# Side-chain changes in an antibody Fv against a DUF6751 family protein

## The starting design

The starting design is an antibody Fv whose heavy chain (HC) and light chain (LC) both contact the target, a DUF6751 family protein from Absicoccus. All structures are computed, and whether a change strengthens, weakens or maintains binding is calculated rather than measured.

Target, possibly a single domain: MLDADQVITHVYSVYDKATRTNDHKKEVLTGSWFRKSQVAIENRSAVNADSVVVRIPVATVADAPVIKATDYMVLGDADIEGKTLADIKKAYPECFEVQSVTYNMHSVSGYSKHVRVSGS

Starting design: VH: QVQLQQSGAEVKKPGESLKISCKGSGYISLNDVMGWVRQMPGKGLEWMGIIYPNYGLPRYSPSFQGQVTISADKSISTAYMQWSSLKASDTAMYYCARNYDLDGYYGSYKSSSLFAIWGQGTMVTVSS VL: DIQMTQSPSTLSASVGDRVTITCRASQSEEVLVAWYQQKPGKAPKLLIYQDIKLLSGVPSRFSGSESGTEFTLTISSLQPDDFATYYCQQHNYTSATFGQGTKLEIK

This is the structural model for those sequences.
């Protein structure tokens, strides 16, 4: 990846045994963030169907961050302390819920080994 | 309702390669985890590693890193464990196991290696 | 990786006894413990997860508890079907670590 120097926050859920409830934690990553502008047709109407693709370069499979569907990605170093997901989405307009993850552990045309994450 | 069916027992010689399989039935969710557990004769359970079959992402116990290869073919809901060169010390029962989403609580979160469903085991015997 | 130290290695008991099996984690933070039962020639079965949660269909005589780094499995009134080997397991994160096992034998 030639220009993978953006700061990206990966937000994931963990079980907090002190409260016996789910909480959120973050992992700060470096990668590329691309928003693709799209329009889709739903019920005969045009709607915004923008998507985001994030690429996180990795050296090995062992170094790859574990990112799964339903996690959240935020552009920048997000402050999540004491915030719900709704609060984070309000504070950080560039974010998305993860819908797809691909672990590209072989170099492919123009890209080094990386984790590709997308959502809208 | 989900079952794991493992390949049959193997008798091998040191230095031979081996690939054993674990096939899941039923729906496999996007975040499911399949794991491998070794039990040497008369010994306890040892976690070897896991894979996320839909992502093809393995994670290994430090004790087994580099000694086995864990892989999956999501199109047939099957996980594999593979040795390039077996040793006599590899003689053991090998279980596969699957994390299962208990009430929607677990399968969607990063931090779960809970083995709710187990295969019947594959006995591997390596002797000269 | 988090180490799990299980005790005792062997426990002899009679039907009707209350028995306790202990597992100690090498740290207190970010540890969730599961308990498994294994009978000879069979795959393990999950009994308890997240320290205290009983899997559906497991008899209520089984319970789990935790305090700091100490985790326990208790069988309140031992039944003949309960003689087996029991394992604790750390199941938080992508790594899993089993205790050494406790063989529960008839006295």
């Amino acid at each position: 990846m030639l220009d993978a120097d953006q700061v990206i926050t990966h937000v994931y859920s963990v079980y907090d045994k002190a409260t016996r409830t789910n909480d959120h934690k973050k992992e700060v990553l470096t990668g590329s963030w691309f928003r693709k502008s799209q329009v889709a047709i739903e019920n005969r109407s045009a709607v915004n169907a923008d998507s985001v693709v994030v690429r996180i370069p990795v050296a090995t499979v062992a170094d790859a961050p574990v990112i799964k569907a339903t996690d959240y990605m935020v552009l920048g170093d997000a402050d999540i302390e004491g915030k719900t997901l709704a609060d984070i989405k309000k504070a950080y307009p560039e974010c998305f819920e993860v819908q797809s993850v691909t672990y590209n552990m072989h170099s492919v045309s123009g890209y080094s080994k990386h984790v590709r994450v997308s959502g809208s | 309702q989900v079952q794991l069916q493992q390949s049959g027992a193997e008798v091998k010689k040191p230095g031979e390669s081996l690939k054993i399989s674990c096939k899941g039935s039923g729906y496999i969710s996007l975040n499911d985890v399949m794991g491998w557990v070794r039990q040497m004769p008369g010994k306890g359970l040892e976690w070897m590693g896991i894979i996320y079959p839909n992502y093809g992402l393995p994670r290994y116990s430090p004790s087994f890193q580099g000694q086995v290869t864990i892989s999956a073919d999501k199109s047939i809901s099957t996980a594999y464990m593979q040795w390039s060169s077996l040793k006599a010390s590899d003689t053991a029962m090998y279980y596969c196991a699957r994390n299962y989403d208990l009430d929607g609580y677990y399968g969607s979160y990063k931090s779960s290696s809970l083995f709710a469903i187990w295969g019947q085991g594959t006995m591997v015997t390596v002797s000269s | 990786d988090i180490q799990m130290t299980q005790s005792p290695s062997t426990l002899s008991a009679s039907v009707g006894d209350r028995v306790t099996i202990t597992c100690r984690a090498s740290q207190s933070e970010e540890v969730l413990v599961a308990w498994y039962q294994q009978k000879p020639g069979k795959a393990p079965k999950l009994l308890i997860y997240q320290d205290i949660k009983l899997l559906s269909g497991v008899p209520s005589r089984f319970s789990g508890s935790e305090s700091g780094t100490e985790f326990t499995l208790t069988i309140s009134s031992l039944q003949p079907d309960d003689f087996a080997t029991y394992y604790c397991q750390q199941h938080n994160y992508t790594s899993a670590t089993f205790g050494q096992g406790t063989k529960l034998e008839i006295k």

Numbering is sequential along each chain. Antibody residues carry HC or LC, and all others belong to the target.

HC CDR-H1 and CDR-H2 cover the target loop from A64 to A69 and the strand bearing V101 and Y103, while CDR-H3 reaches S13, Y15 and E27. The LC packs on Y15 and pairs acidic side chains with K17, R20 and K25. Each round modifies the incumbent, the best design so far.

## Round 1: HC N to Y at 31, L to K at 57

Against the incumbent, HC N to Y at position 31 with L to K at position 57 likely loses heavily on binding. HC N31 packs on K68 and hydrogen-bonds to the A69 backbone, and HC L57 packs on Y103. The variant has no reliable pose. A bulky ring may disrupt the first site, or a charge the second.

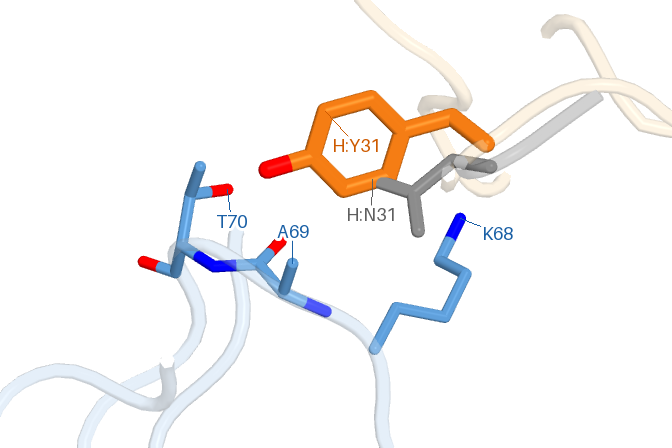
HC N to Y at position 31, overlaid on the earlier pose near K68, A69 and T70, with the old side chain gray, the new orange and target residues blue. Throughout, dashed lines are the polar contacts of just the one model drawn; a bond that most other predictions lack is treated as absent in the text.

## Round 2: HC Y to W at 55, S to D at 108

With HC Y to W at position 55 and S to D at position 108, binding is expected to decrease. HC W55 keeps the tyrosine's packing on K68, V101 and Y103 but loses its hydrogen bond to the A69 backbone. HC D108 packs on V14, where serine only grazed K68, and HC Y109 gains contact with K68. The added packing may not repay the lost bond.

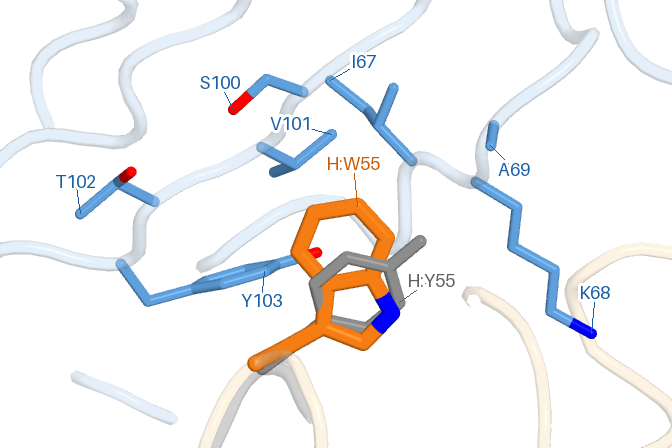
HC Y to W at position 55, beside K68, A69, V101 and Y103.

## Round 3: HC R to H at 59, Y to S at 105

HC R to H at position 59 with Y to S at position 105 is predicted to reduce affinity sharply. HC R59 hydrogen-bonds to the backbones of V61 and A64, and HC Y105 packs on Y15. No dependable pose emerges, perhaps because histidine lacks arginine's reach and serine offers little packing surface.

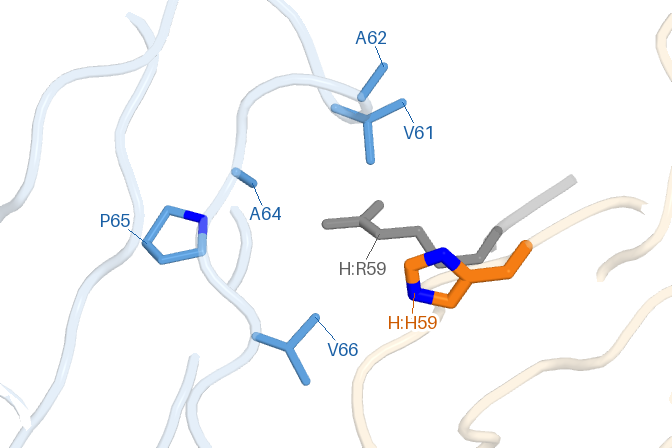
HC R to H at position 59, beside V61, A64 and V66.

## Round 4: HC Y to H at 55, LC D to M at 51

Under HC Y to H at position 55 and LC D to M at position 51, predicted affinity drops steeply. The variant cannot be placed with confidence. Histidine may fall short of the A69 backbone, and neutral methionine cannot reproduce the salt bridges from LC D51 to K17 and R20.

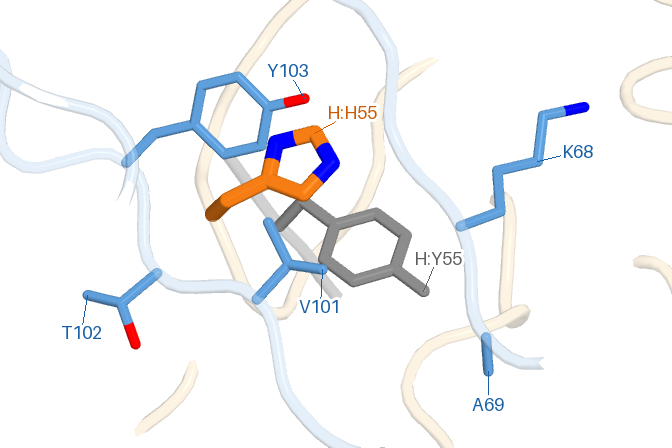
HC Y to H at position 55, beside K68, A69, V101 and Y103.

## Round 5: HC L to A at 57, LC I to R at 52

Against the incumbent, HC L to A at position 57 with LC I to R at position 52 loses badly on computed affinity. The pose is uncertain. Alanine removes most of the side chain that meets Y103, and arginine puts a probably repulsive charge where LC I52 packs on R20.

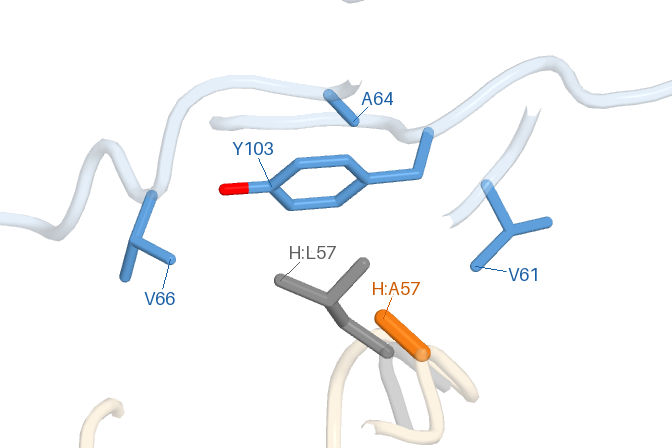
HC L to A at position 57, overlaid on the earlier pose near V66 and Y103.

## Round 6: HC S to L at 108, K to W at 110

HC S to L at position 108 with K to W at position 110 likely wins on binding. In CDR-H3, HC K110 gives up a salt bridge with E27 and contact with V66, and its replacement packs on V14. HC L108 makes no persistent target contact. Covering nonpolar V14 may outweigh the ion pair, though neither change is tested alone.

Both changes carry forward. In this new incumbent, HC L57 also packs on V66, and LC Y93 on V14.

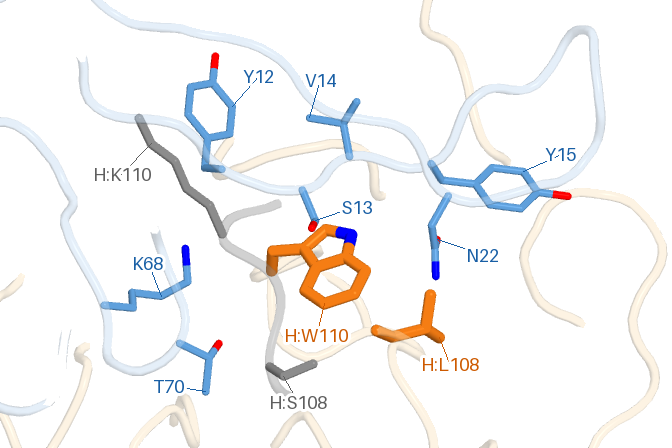
HC K to W at position 110 and S to L at position 108, near S13, V14 and Y15.

## Round 7: HC L to N at 57, LC Y to T at 93

With HC L to N at position 57 and LC Y to T at position 93, binding is expected to fall far below the incumbent's. No clear pose is found. Polar asparagine may match V66 and Y103 poorly, and threonine may be too short to reach V14.

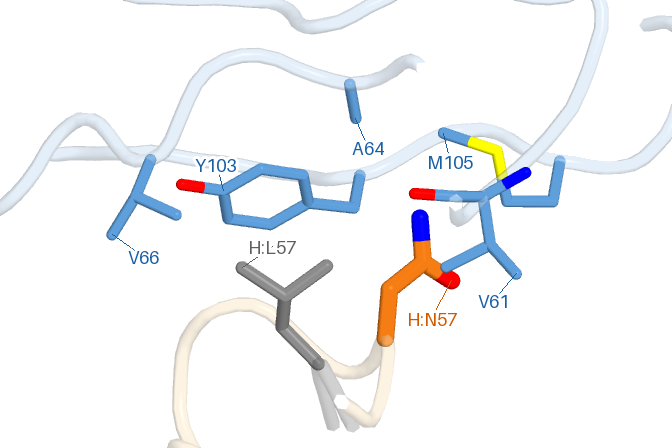
HC L to N at position 57, overlaid on the earlier pose near V66 and Y103.

## Round 8: HC N to D at 31, R to I at 59

HC N to D at position 31 with R to I at position 59 is strongly affinity-reducing in the model. The pose is unresolved. Neither new side chain normally donates hydrogen bonds, so the links to the backbones of A69, V61 and A64 are plausibly lost.

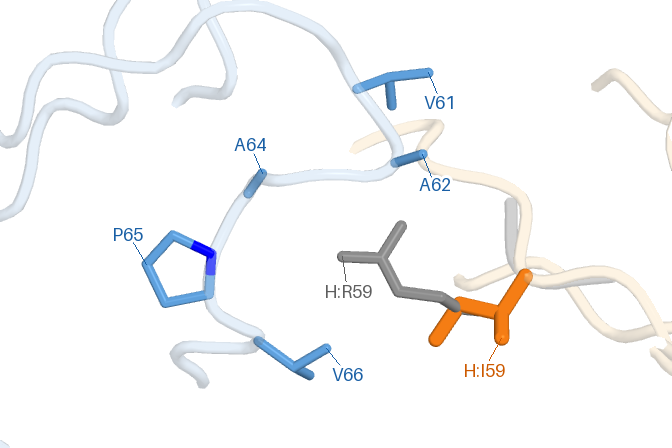
HC R to I at position 59, overlaid on the earlier pose near V61, A62 and A64.

## Round 9: LC L to W at 32, I to V at 52

Under LC L to W at position 32 and I to V at position 52, predicted affinity goes down sharply. LC L32 packs on Y15 and K17, a fit tryptophan may not match, while valine offers R20 less surface. Without a trustworthy pose, both explanations are tentative.

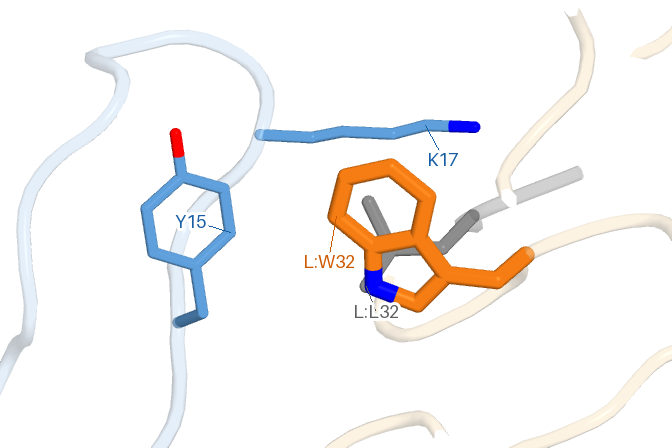
LC L to W at position 32, beside Y15 and K17.

## Round 10: LC L to M at 32, Y to K at 93

Against the incumbent, LC L to M at position 32 with Y to K at position 93 loses on predicted affinity by a wide margin. LC M32 retains Y15 but loses K17, and LC K93 gives up the tyrosine's packing on V14 without finding a stable partner. Thinner packing over this patch may account for the loss.

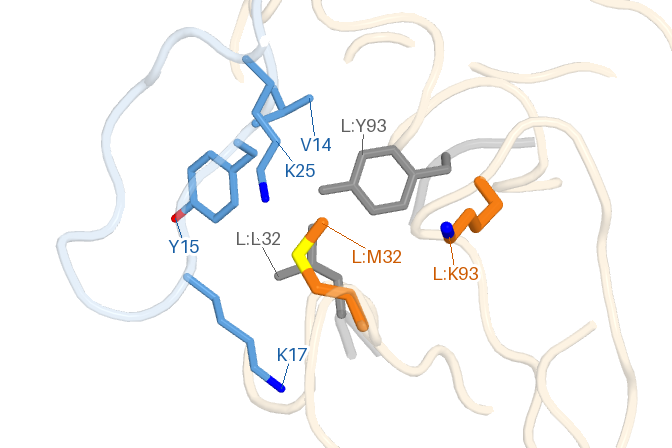
LC L to M at position 32 and Y to K at position 93, near V14, Y15, K17 and K25.

## Round 11: LC E to S at 30, D to S at 51

LC E to S at position 30 with D to S at position 51 likely loses substantially on binding. The salt bridges from LC E30 to K25 and from LC D51 to K17 and R20 disappear, and neither serine holds a target contact. This basic patch appears to favor acidic partners.

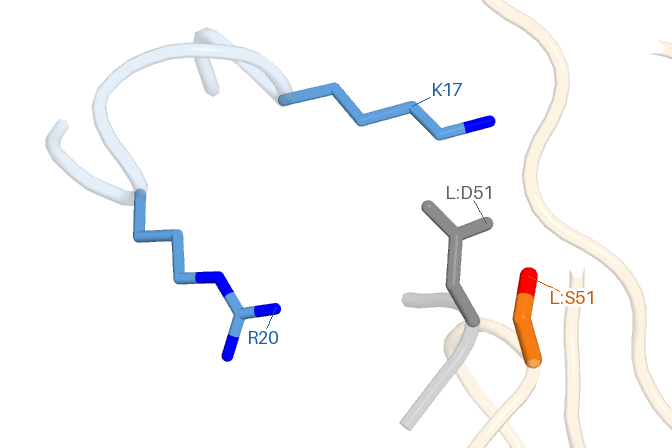
LC D to S at position 51, beside K17 and R20.

## Round 12: HC N to R at 31, L to W at 57

With HC N to R at position 31 and L to W at position 57, binding is expected to decrease greatly. The model yields no reliable placement. Arginine brings a like charge beside K68, and tryptophan may crowd V66 and Y103.

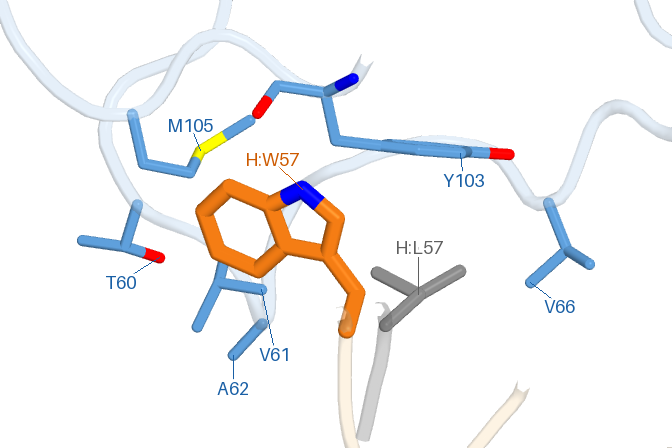
HC L to W at position 57, overlaid on the earlier pose near V61, V66 and Y103.

## Round 13: HC N to S at 31, LC D to G at 51

HC N to S at position 31 with LC D to G at position 51 is predicted to be strongly affinity-reducing. The pose is uncertain. Serine can donate a hydrogen bond but may not reach A69, and glycine has no side chain to pair with K17 or R20.

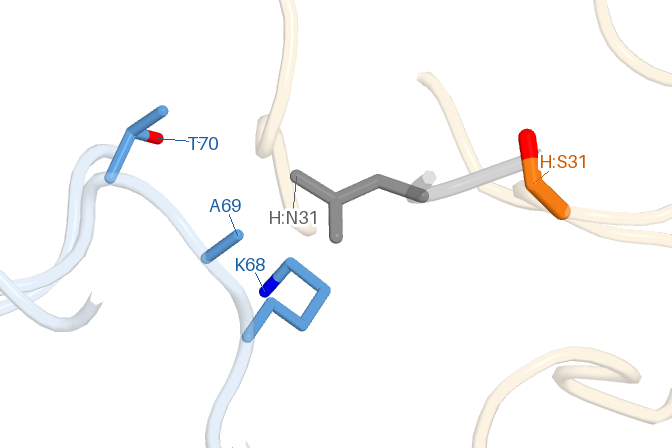
HC N to S at position 31, overlaid on the earlier pose near K68, A69 and T70.

## Round 14: HC N to D at 31, L to F at 57

Under HC N to D at position 31 and L to F at position 57, computed affinity falls steeply. No dependable pose emerges. Aspartate lacks the amide that probably donates to A69, and phenylalanine, though nonpolar, may fit V66 and Y103 less well than leucine.

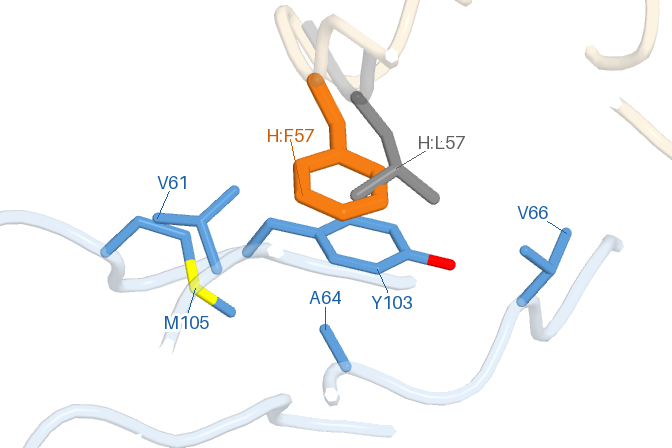
HC L to F at position 57, beside V61, V66 and Y103.

## Round 15: HC L to K at 30, W to N at 110

Against the incumbent, HC L to K at position 30 with W to N at position 110 wins on predicted affinity. HC K30 trades packing on A69 for a hydrogen bond to the Q99 backbone. HC N110 keeps contact with V14, adds packing on Y15 and hydrogen-bonds to its backbone. Either new bond may contribute, and both changes are kept.

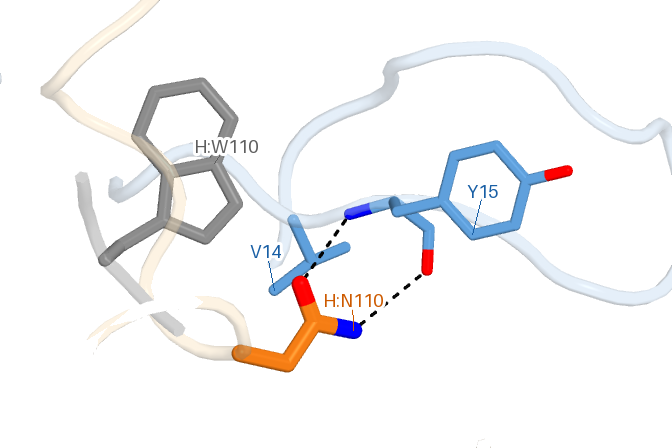
HC W to N at position 110, beside V14 and Y15, with the old binder overlaid on the new pose.

## The final design

The round 15 variant is the best overall, with far stronger predicted binding than the start and a confidently modelled interface.

Final design: VH: QVQLQQSGAEVKKPGESLKISCKGSGYISKNDVMGWVRQMPGKGLEWMGIIYPNYGLPRYSPSFQGQVTISADKSISTAYMQWSSLKASDTAMYYCARNYDLDGYYGLYNSSSLFAIWGQGTMVTVSS VL: DIQMTQSPSTLSASVGDRVTITCRASQSEEVLVAWYQQKPGKAPKLLIYQDIKLLSGVPSRFSGSESGTEFTLTISSLQPDDFATYYCQQHNYTSATFGQGTKLEIK

It differs from the start by HC K30, L108 and N110. CDR-H3 now lies along the target strand from Y12 to Y15: HC L108 packs on S13, V14 and N22, HC Y105 hydrogen-bonds to S13, and HC Y109 pairs backbone to backbone with S13.

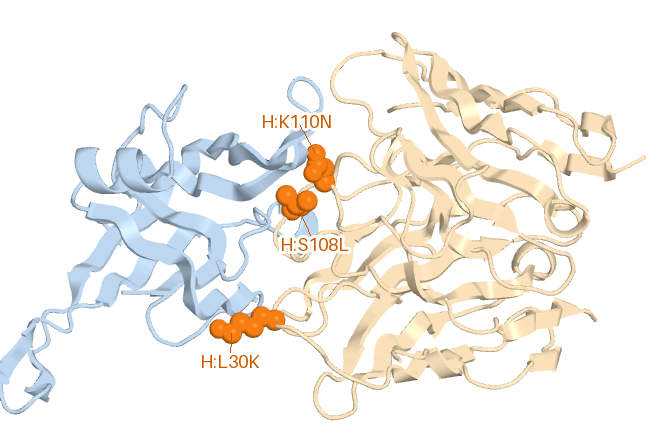
The final complex, with the target pale blue, the binder pale orange and side chains that differ from the start as orange spheres.

## What the predictions favor for this target

The predictions favor side chains that hydrogen-bond to target backbone: HC N31 and Y55 at A69, HC R59 at V61 and A64, HC K30 at Q99, and HC N110 at Y15. They favor medium-sized aliphatic residues for packing, with HC L57 on V66 and Y103, HC L108 on V14, LC L32 on Y15 and K17, and LC I52 on R20. The basic patch of K17, R20 and K25 is best met by the acids LC E30 and D51, supported by framework LC E66.

The models argue against removing those acids, placing positive charge beside R20 or K68, or replacing HC N31, Y55, L57 or R59, even conservatively. The gains involve HC positions 30, 108 and 110. Because every change is made in a pair, each single-position preference remains an inference.